Client: What surface of the target does this binder cover?

Consultant: A mostly helical face of a carboxymuconolactone decarboxylase family protein, with hydrophobic patches among charged side chains. Every verdict on binding here comes from computed structures and outcomes, not from experiments.

Client: These are the sequences.

Target: MSQVELLTAEQAPLLAQPFYARGDPGPIVRALAHVPELMEPALSFIAAAFGPSQLDSRLKEIVVLRVSAANRCHYCIETHTGVAQRMCFSAEEIAALRREAPPPSAWGDVEHALLAFSDALSDHPDKATASLRPLFGEAEIVELVTVGSATIMLNRFATSLGLPA

Starting 77-residue minibinder: MKIETKEDEAKAYYLVKKEFRGHGNIKTEEELDKAIEEIAKKLGMSKEDVKKTVEKIFDYIGSKFSDETLDFLKEVL

This is the structural model for those sequences.
């Protein structure tokens, strides 16, 4: 059970209403509606971090799902398993990202570097980018760290509030 | 304060936004009107100027989150 009520459109304050304009916005947004002044800055940042950029969206999703699995965030694991499926990751690839199976043999240096980065980010952040440096430019490294850090924030938000998957 | 220049408008926006954070749980138009009156008194602004500024705050949020962005957030959150 969630630790807070997940506000419906009828319950949510006026300042939150734009975020309900496309129907049920999901548990994270419905929980954020308790603190409507945080919604715009938080959701803007998340949209920018996870949205289209110079980095391939599949690479960003590797980080999001793998970090979520490393932190054992059930909500985020289930959400991003769905995202990965829609990005056409195979079942074998998804099992690896969820830390349920070894990496597929077809994966190369880039995927392995992202797994190492994702696995290290929460507990060894001072060493996490070492795997990225041979393969990514500085802007890409900063963006990958940003995506991974946003994921950790969401993992903690969803887990601490007991958000239903 | 009086709003006569674009610098005044920008200052009013930030002051009203700061005060409005204390009123974030407003659910009805009547509650909103009362908050506008309180902010106007505190900042020495007319009620009309505060109301227009609050409308700009809501317009900013609406302009920042397109249907495409809202749909994307629904997919990833």
């Amino acid at each position: 059970m969630s630790q807070v009520e997940l506000l419906t459109a009828e319950q949510a304050p006026l300042l939150a209403q734009p975020f309900y304009a496309r129907g049920d916005p999901g548990p994270i947004v419905r929980a954020l509606a308790h603190v409507p002044e945080l919604m715009e800055p938080a959701l803007s940042f998340i949209a920018a971090a996870f949205g289209p950029s110079q980095l391939d969206s599949r690479l960003k999703e590797i980080v999001v799902l793998r970090v979520s699995a490393a932190n054992r965030c059930h909500y985020c694991i289930e959400t991003h398993t769905g995202v990965a499926q829609r990005m056409c990751f195979s079942a074998e690839e998804i099992a690896a990202l969820r830390r349920e199976a070894p990496p597929p043999s077809a994966w190369g240096d880039v995927e392995h570097a992202l797994l190492a980065f994702s696995d290290a980010l929460s507990d060894h952040p001072d060493k996490a980018t070492a795997s990225l440096r041979p393969l990514f430019g500085e802007a890409e490294i900063v963006e990958l760290v940003t995506v991974g850090s946003a994921t950790i924030m969401l993992n903690r938000f969803a887990t601490s509030l007991g958000l239903p998957a | 304060m009086k709003i006569e220049t674009k610098e005044d408008e920008a200052k009013a926006y930030y002051l009203v936004k700061k005060e409005f954070r204390g009123h974030g749980n407003i659910k009805t138009e009547e509650e909103l009107d009362k908050a506008i009156e309180e902010i106007a008194k505190k900042l020495g602004m007319s009620k009309e100027d505060v109301k227009k500024t609050v409308e700009k705050i809501f317009d900013y949020i609406g302009s920042k989150f397109s249907d495409e962005t809202l749909d994307f957030l629904k997919e990833v959150l």

How do they meet?

Consultant: The binder's first helix and following loop cover target Leu14 and Leu15. Its third helix runs past target Phe19 and Glu40, and its fourth reaches from target Arg22 to Phe50 and His80.

Client: Does the binder mutation Asn25Pro strengthen or weaken the complex?

Consultant: Neither, by prediction. Loop residue Asn25 only grazes the target. Proline rests against target Glu10 and Gln11, but binder Ile26 loses its backbone hydrogen bond to target Leu14, perhaps offsetting the gain. We keep the starting sequence as the working design.

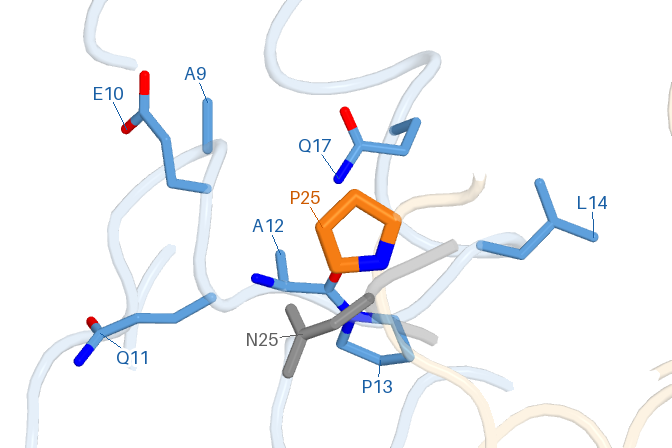
Asn25Pro near target Glu10 and Gln11, with the old binder overlaid on the new pose, the old side chain gray, the new orange and target residues blue. Only one of the repeated predictions is pictured each time, with dashes for its possible hydrogen bonds; only those that persist from model to model count as bonds in the text.

Client: Is the variant with Leu70Ile, Asp71Asn and Leu73Phe the better binder?

Consultant: No, it is predicted worse. In the fourth helix, Phe73 adds contacts with target Phe19 and Leu43, but Ile70 loses leucine's packing on target Phe19 and Arg22, and neutral Asn71 gives up the Arg22 salt bridge. Loosening that hold may outweigh the new packing.

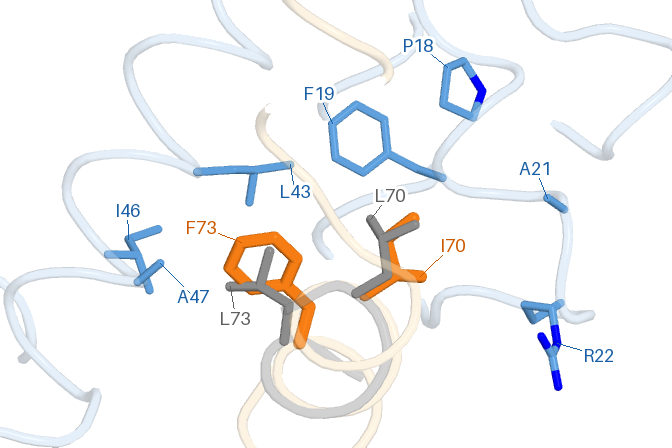
Leu73Phe and Leu70Ile near target Phe19, Arg22, Leu43 and Ala47.

Client: Does Val76Ala represent an improvement?

Consultant: No, modelled binding is neither better nor worse. Near the binder's tip, alanine loses valine's packing on target Phe50 and His80 but retains the backbone hydrogen bond to His80. That packing seems dispensable, though valine stays.

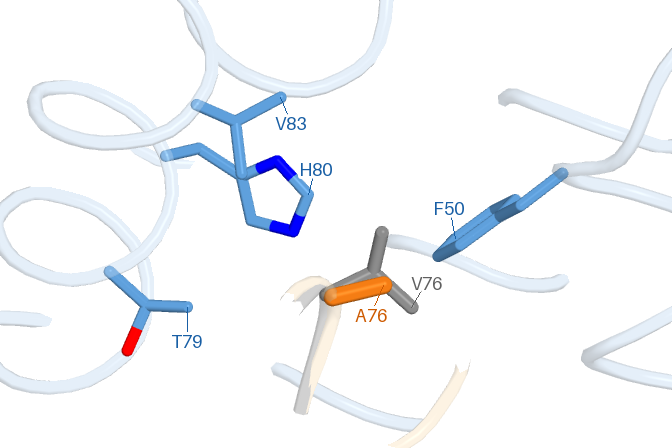
Val76Ala beside target Phe50 and His80.

Client: Good or bad for binding: Leu70Phe, Phe72Val and Leu77Tyr?

Consultant: Very bad, by prediction, and the pose is too uncertain to read new contacts. Originally, Leu70 lies on target Phe19 and Arg22, Phe72 on Phe50 and Gly51, and terminal Leu77 among Ile28, Ile46 and Leu154. The larger rings might not fit, but no single mutation can be blamed.

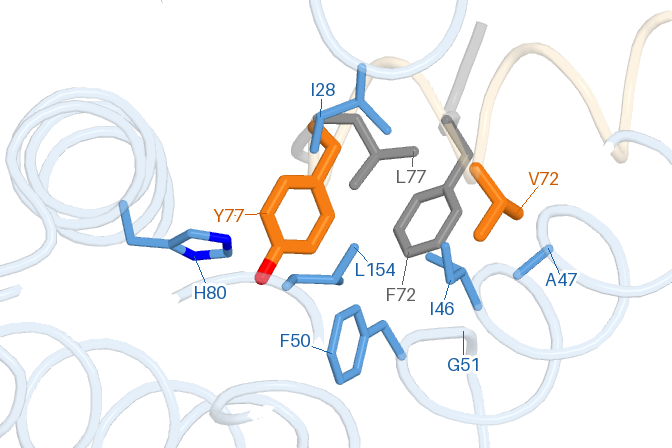
Leu77Tyr and Phe72Val with target Ile28, Ile46, Phe50 and Leu154.

Client: Can I order Phe65Gln without worrying about losing binding?

Consultant: No, predicted binding drops sharply. Phe65, in the loop after the third helix, packs against target Phe19, Glu40, Leu43 and Ser44. Glutamine keeps only Phe19, and neighboring binder Lys64 loses its bonds to Glu40 and Ser44. A polar amide apparently cannot replace the broad hydrophobic ring.

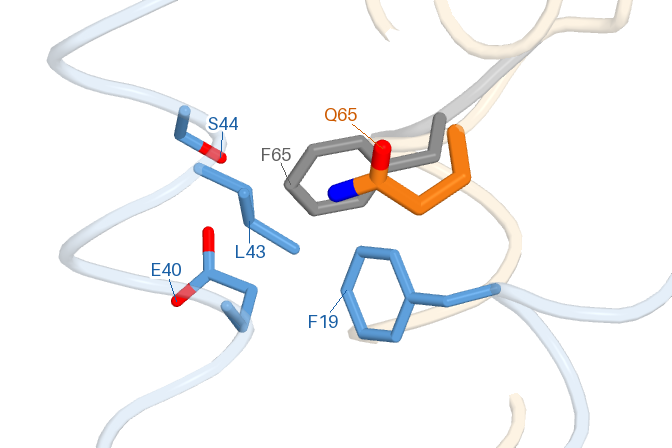
Phe65Gln among target Phe19, Glu40, Leu43 and Ser44.

Client: Does Gly24Lys strengthen or weaken the complex?

Consultant: It is predicted to strengthen it. Glycine, having no side chain, hardly reaches the target from the first loop, whereas lysine lies against target Ala12 and Pro13. Binder Lys17 and Phe20 also gain contacts, although Ile26 loses its backbone hydrogen bond. The added packing plausibly helps, and this becomes the working design.

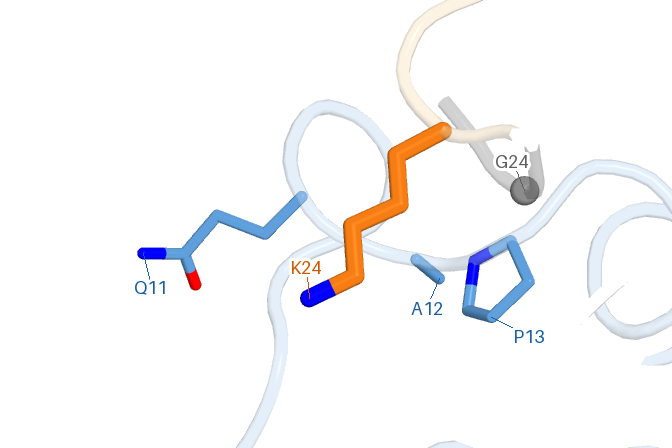
Gly24Lys beside target Ala12 and Pro13, with the old binder overlaid on the new pose.

Client: Do Phe20His, Phe72Tyr and Val76Ile make a better binder?

Consultant: No, a far worse one is predicted. In the first helix, His20 keeps phenylalanine's contacts with target Leu14 and Leu15 and adds a hydrogen bond to Leu15's backbone. Tyr72 bonds to the backbone of target Phe50 and Gly51, while Ile76 stops packing on His80. Burying polar groups may cost more than those bonds return, but the contacts don't settle it.

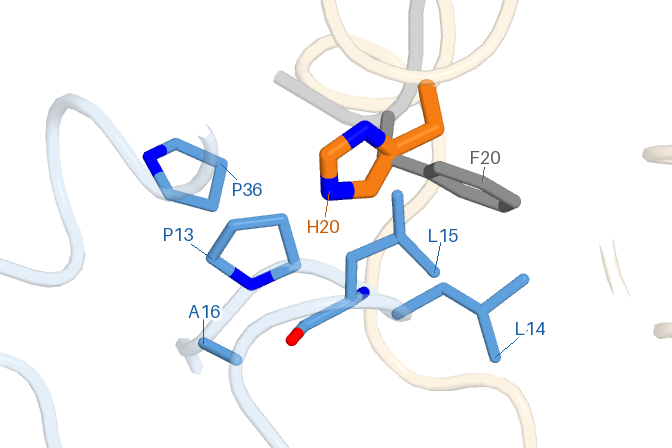
Phe20His near target Pro13, Leu14, Leu15 and Pro36.

Client: Is Glu9Ala an improvement?

Consultant: No, a predicted regression. Neither side chain at this first-helix position touches the target consistently. Distant binder Lys74 stops packing on target Arg22, but the contacts offer no clear explanation.

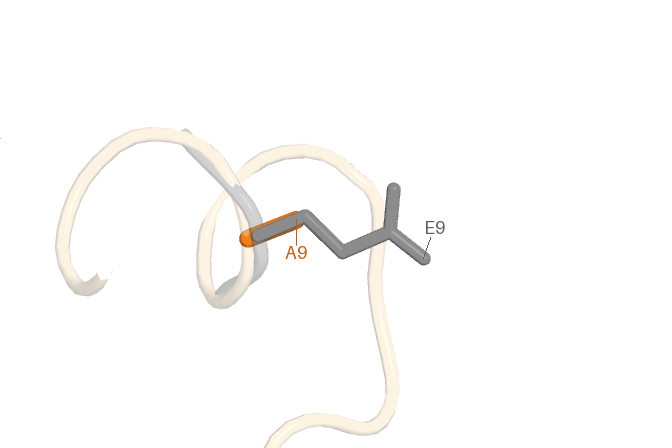
Glu9Ala, with the old binder overlaid on the new pose and no target residue close enough to draw.

Client: Good or bad: Arg21Leu, Asp67Tyr and Lys74Glu?

Consultant: Bad, the predictions say. Leu21 touches target Leu15 and Glu37 but cannot make arginine's salt bridge to Glu37. Tyr67 packs on target Arg22 without aspartate's salt bridge, and Glu74 loses lysine's hydrogen bond to that residue's backbone. Sacrificing these polar links is a likely cause.

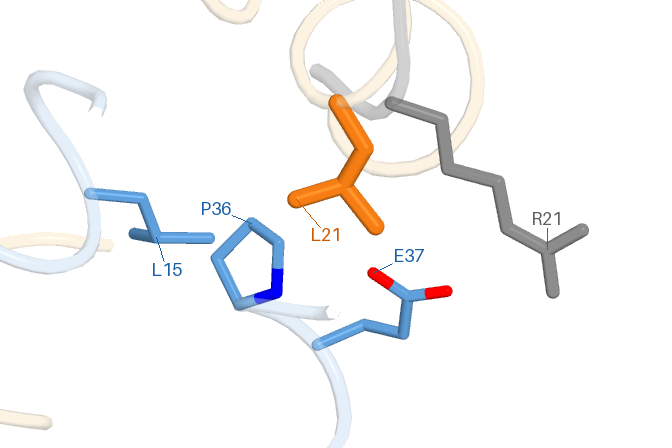
Arg21Leu near target Leu15, Pro36 and Glu37, with the old binder overlaid on the new pose.

Client: Can I order Glu9Ala, Phe20Leu and Ile26Pro together without losing binding?

Consultant: Yes, binding is expected to improve, and all three enter the working design. Ala9 remains off the interface, Leu20 keeps target Leu15 while releasing Leu14, and Pro26 packs on Leu14 as isoleucine did. Binder Lys17 gains a salt bridge to target Glu40 and Asn25 a hydrogen bond to target Gln17, though Lys24 loses its packing. Proline may stiffen the loop, but the credit belongs to the combination, especially as Glu9Ala alone fares worse.

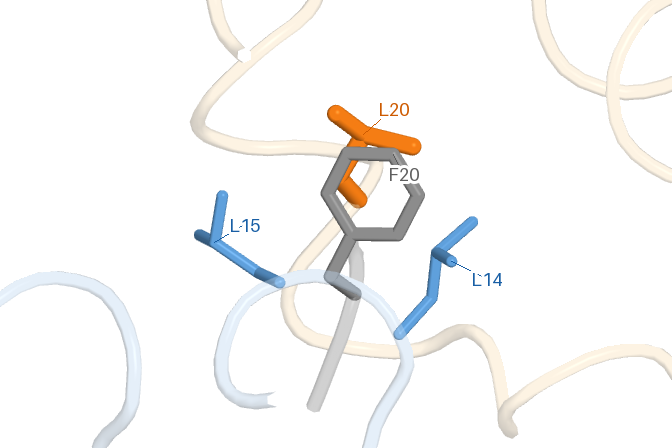
Phe20Leu beside target Leu14 and Leu15.

Client: Do Tyr60Trp, Asp71Asn and Leu77Phe strengthen or weaken the complex?

Consultant: They weaken it greatly in the model. Trp60, in the third helix, largely loses tyrosine's contact with target Glu40, and Asn71 trades the salt bridge to target Arg22 for a hydrogen bond. Binder Lys17 loses its salt bridge too. Phe77 keeps leucine's partners and adds target Val29 and Leu43, so touching more residues is no guarantee of a gain.

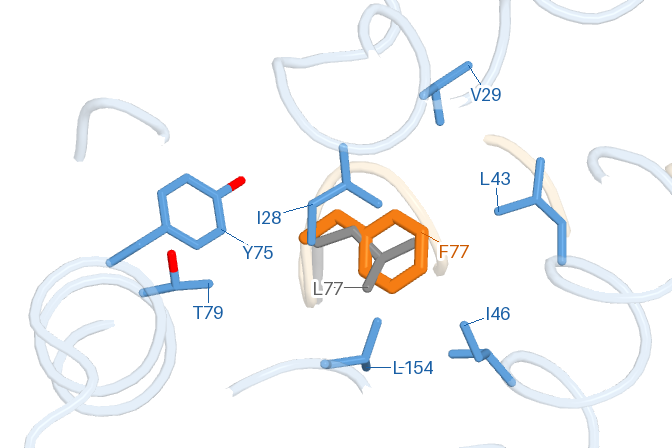
Leu77Phe among target Ile28, Val29, Leu43, Ile46 and Leu154.

Client: Is Leu20Ile the better binder?

Consultant: No, predicted worse. Isoleucine touches target Leu14 as well as Leu15, but binder Lys17 loses its salt bridge to target Glu40. Branching next to the backbone may sit less comfortably in this helix.

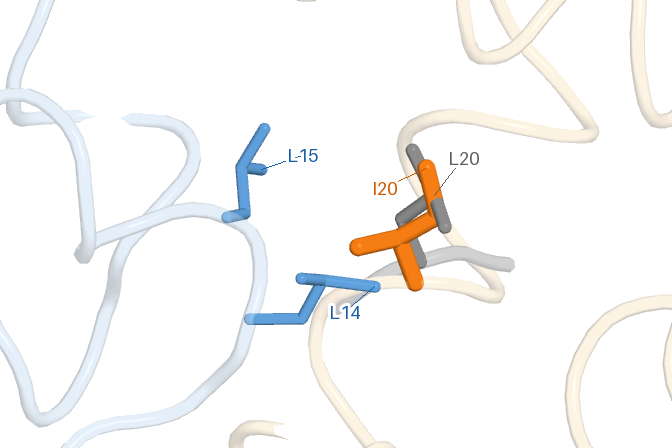
Leu20Ile beside target Leu14 and Leu15.

Client: Does Phe72Lys improve binding?

Consultant: No, computed binding is about the same. The ring's packing on target Phe50 and Gly51 gives way to a glancing contact with Phe50, suggesting that it contributes little. The working design keeps phenylalanine.

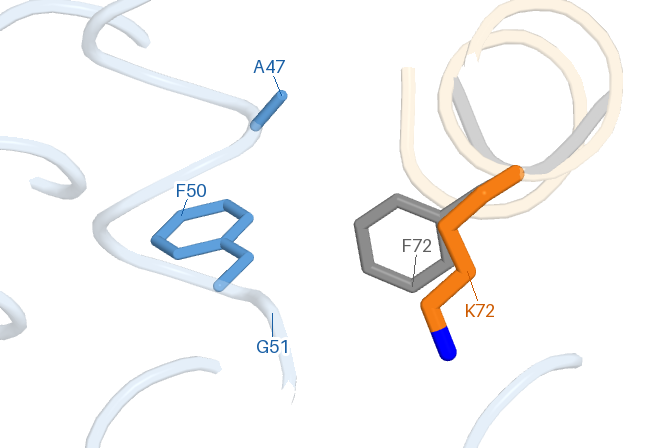
Phe72Lys near target Ala47, Phe50 and Gly51.

Client: Good or bad on the present working design: Asn25Pro?

Consultant: Good, by prediction, so it is carried forward. Proline gives up asparagine's hydrogen bond to target Gln17 but packs on both Gln17 and Leu14. The same mutation is neutral in the starting design. Now flanked by binder Lys24 and Pro26, it may hold the loop in a shape that fits.

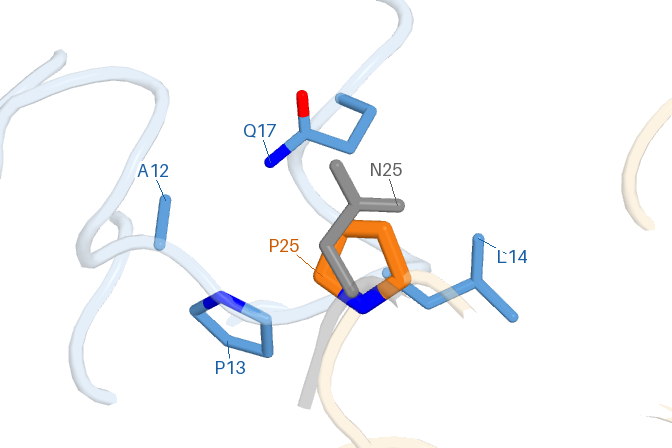
Asn25Pro near target Leu14 and Gln17.

Client: Can I order Asp67Asn, Leu70Gln and Lys74Glu without worry?

Consultant: No, binding is expected to drop. Glu74 forms a salt bridge to target Arg22 in place of lysine's hydrogen bond, but Asn67 loses its own bridge there, and polar Gln70 lets go of target Phe19. Binder Lys64 also loses its bonds to target Glu40 and Ser44. One new charge pair seemingly cannot repay all that.

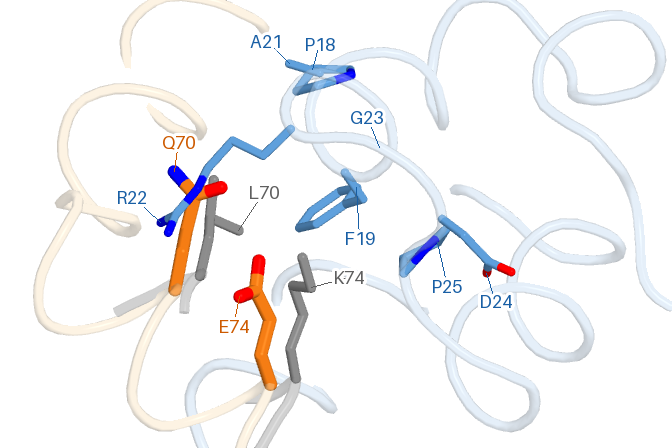
Leu70Gln and Lys74Glu near target Phe19, Arg22 and Pro25.

Client: Do Arg21Phe, Pro26Ala and Phe65Leu strengthen or weaken the complex?

Consultant: They are predicted to weaken it. Phe21 touches target Leu15 and Glu37 but forfeits the Glu37 salt bridge. Ala26 exchanges packing on target Leu14 for a backbone hydrogen bond. Leu65 touches target Pro18 and Phe19 but no longer Glu40, Leu43 or Ser44. Any of these losses could contribute.

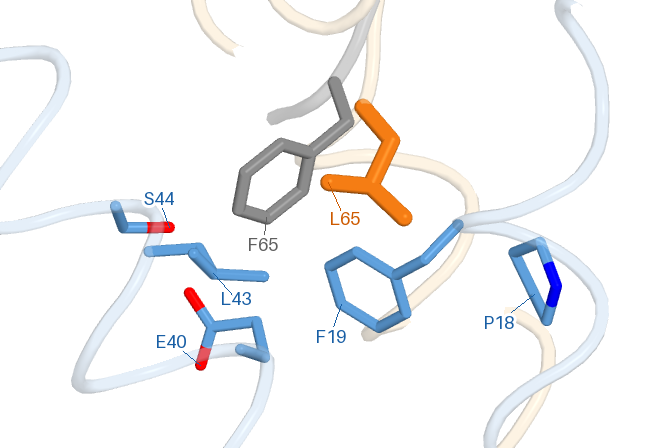
Phe65Leu near target Pro18, Phe19, Glu40, Leu43 and Ser44.

Client: Which design comes out best?

Consultant: The one carrying Glu9Ala, Phe20Leu, Gly24Lys, Asn25Pro and Ile26Pro. It is predicted to bind far better than the start, with a confidently modelled interface.

Its sequence: MKIETKEDAAKAYYLVKKELRGHKPPKTEEELDKAIEEIAKKLGMSKEDVKKTVEKIFDYIGSKFSDETLDFLKEVL

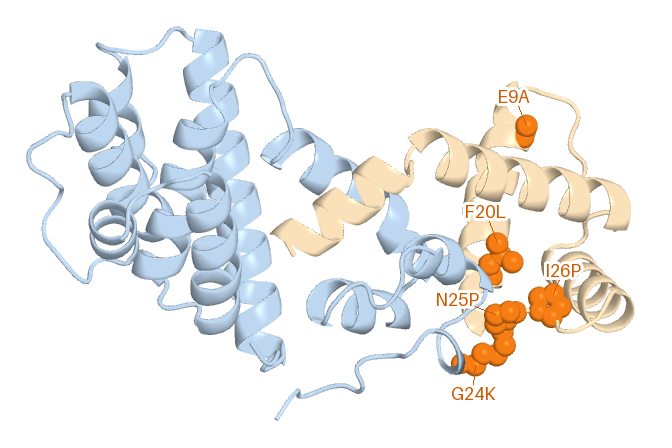
The whole final complex, with the target pale blue, the binder pale orange and side chains that differ from the start as orange spheres.

Client: So what does this target want from a binder?

Consultant: The predictions favor phenylalanine at binder position 65, against target Phe19 and Leu43, and Leu20 followed by a Lys24, Pro25, Pro26 loop around target Leu14 and Leu15. They also favor matched charges: binder Lys17 and Lys64 at target Glu40, Arg21 at Glu37, and Asp67 and Asp71 at Arg22. Binder Leu70 and Leu77 are worth keeping as hydrophobic contacts, although the evidence for them and the charges comes mostly from combined steps. Positions 72 and 76 each tolerate a loss of packing.

The predictions argue against glutamine at 65, isoleucine at 20, and trading salt bridges for bulk or extra hydrogen bonds.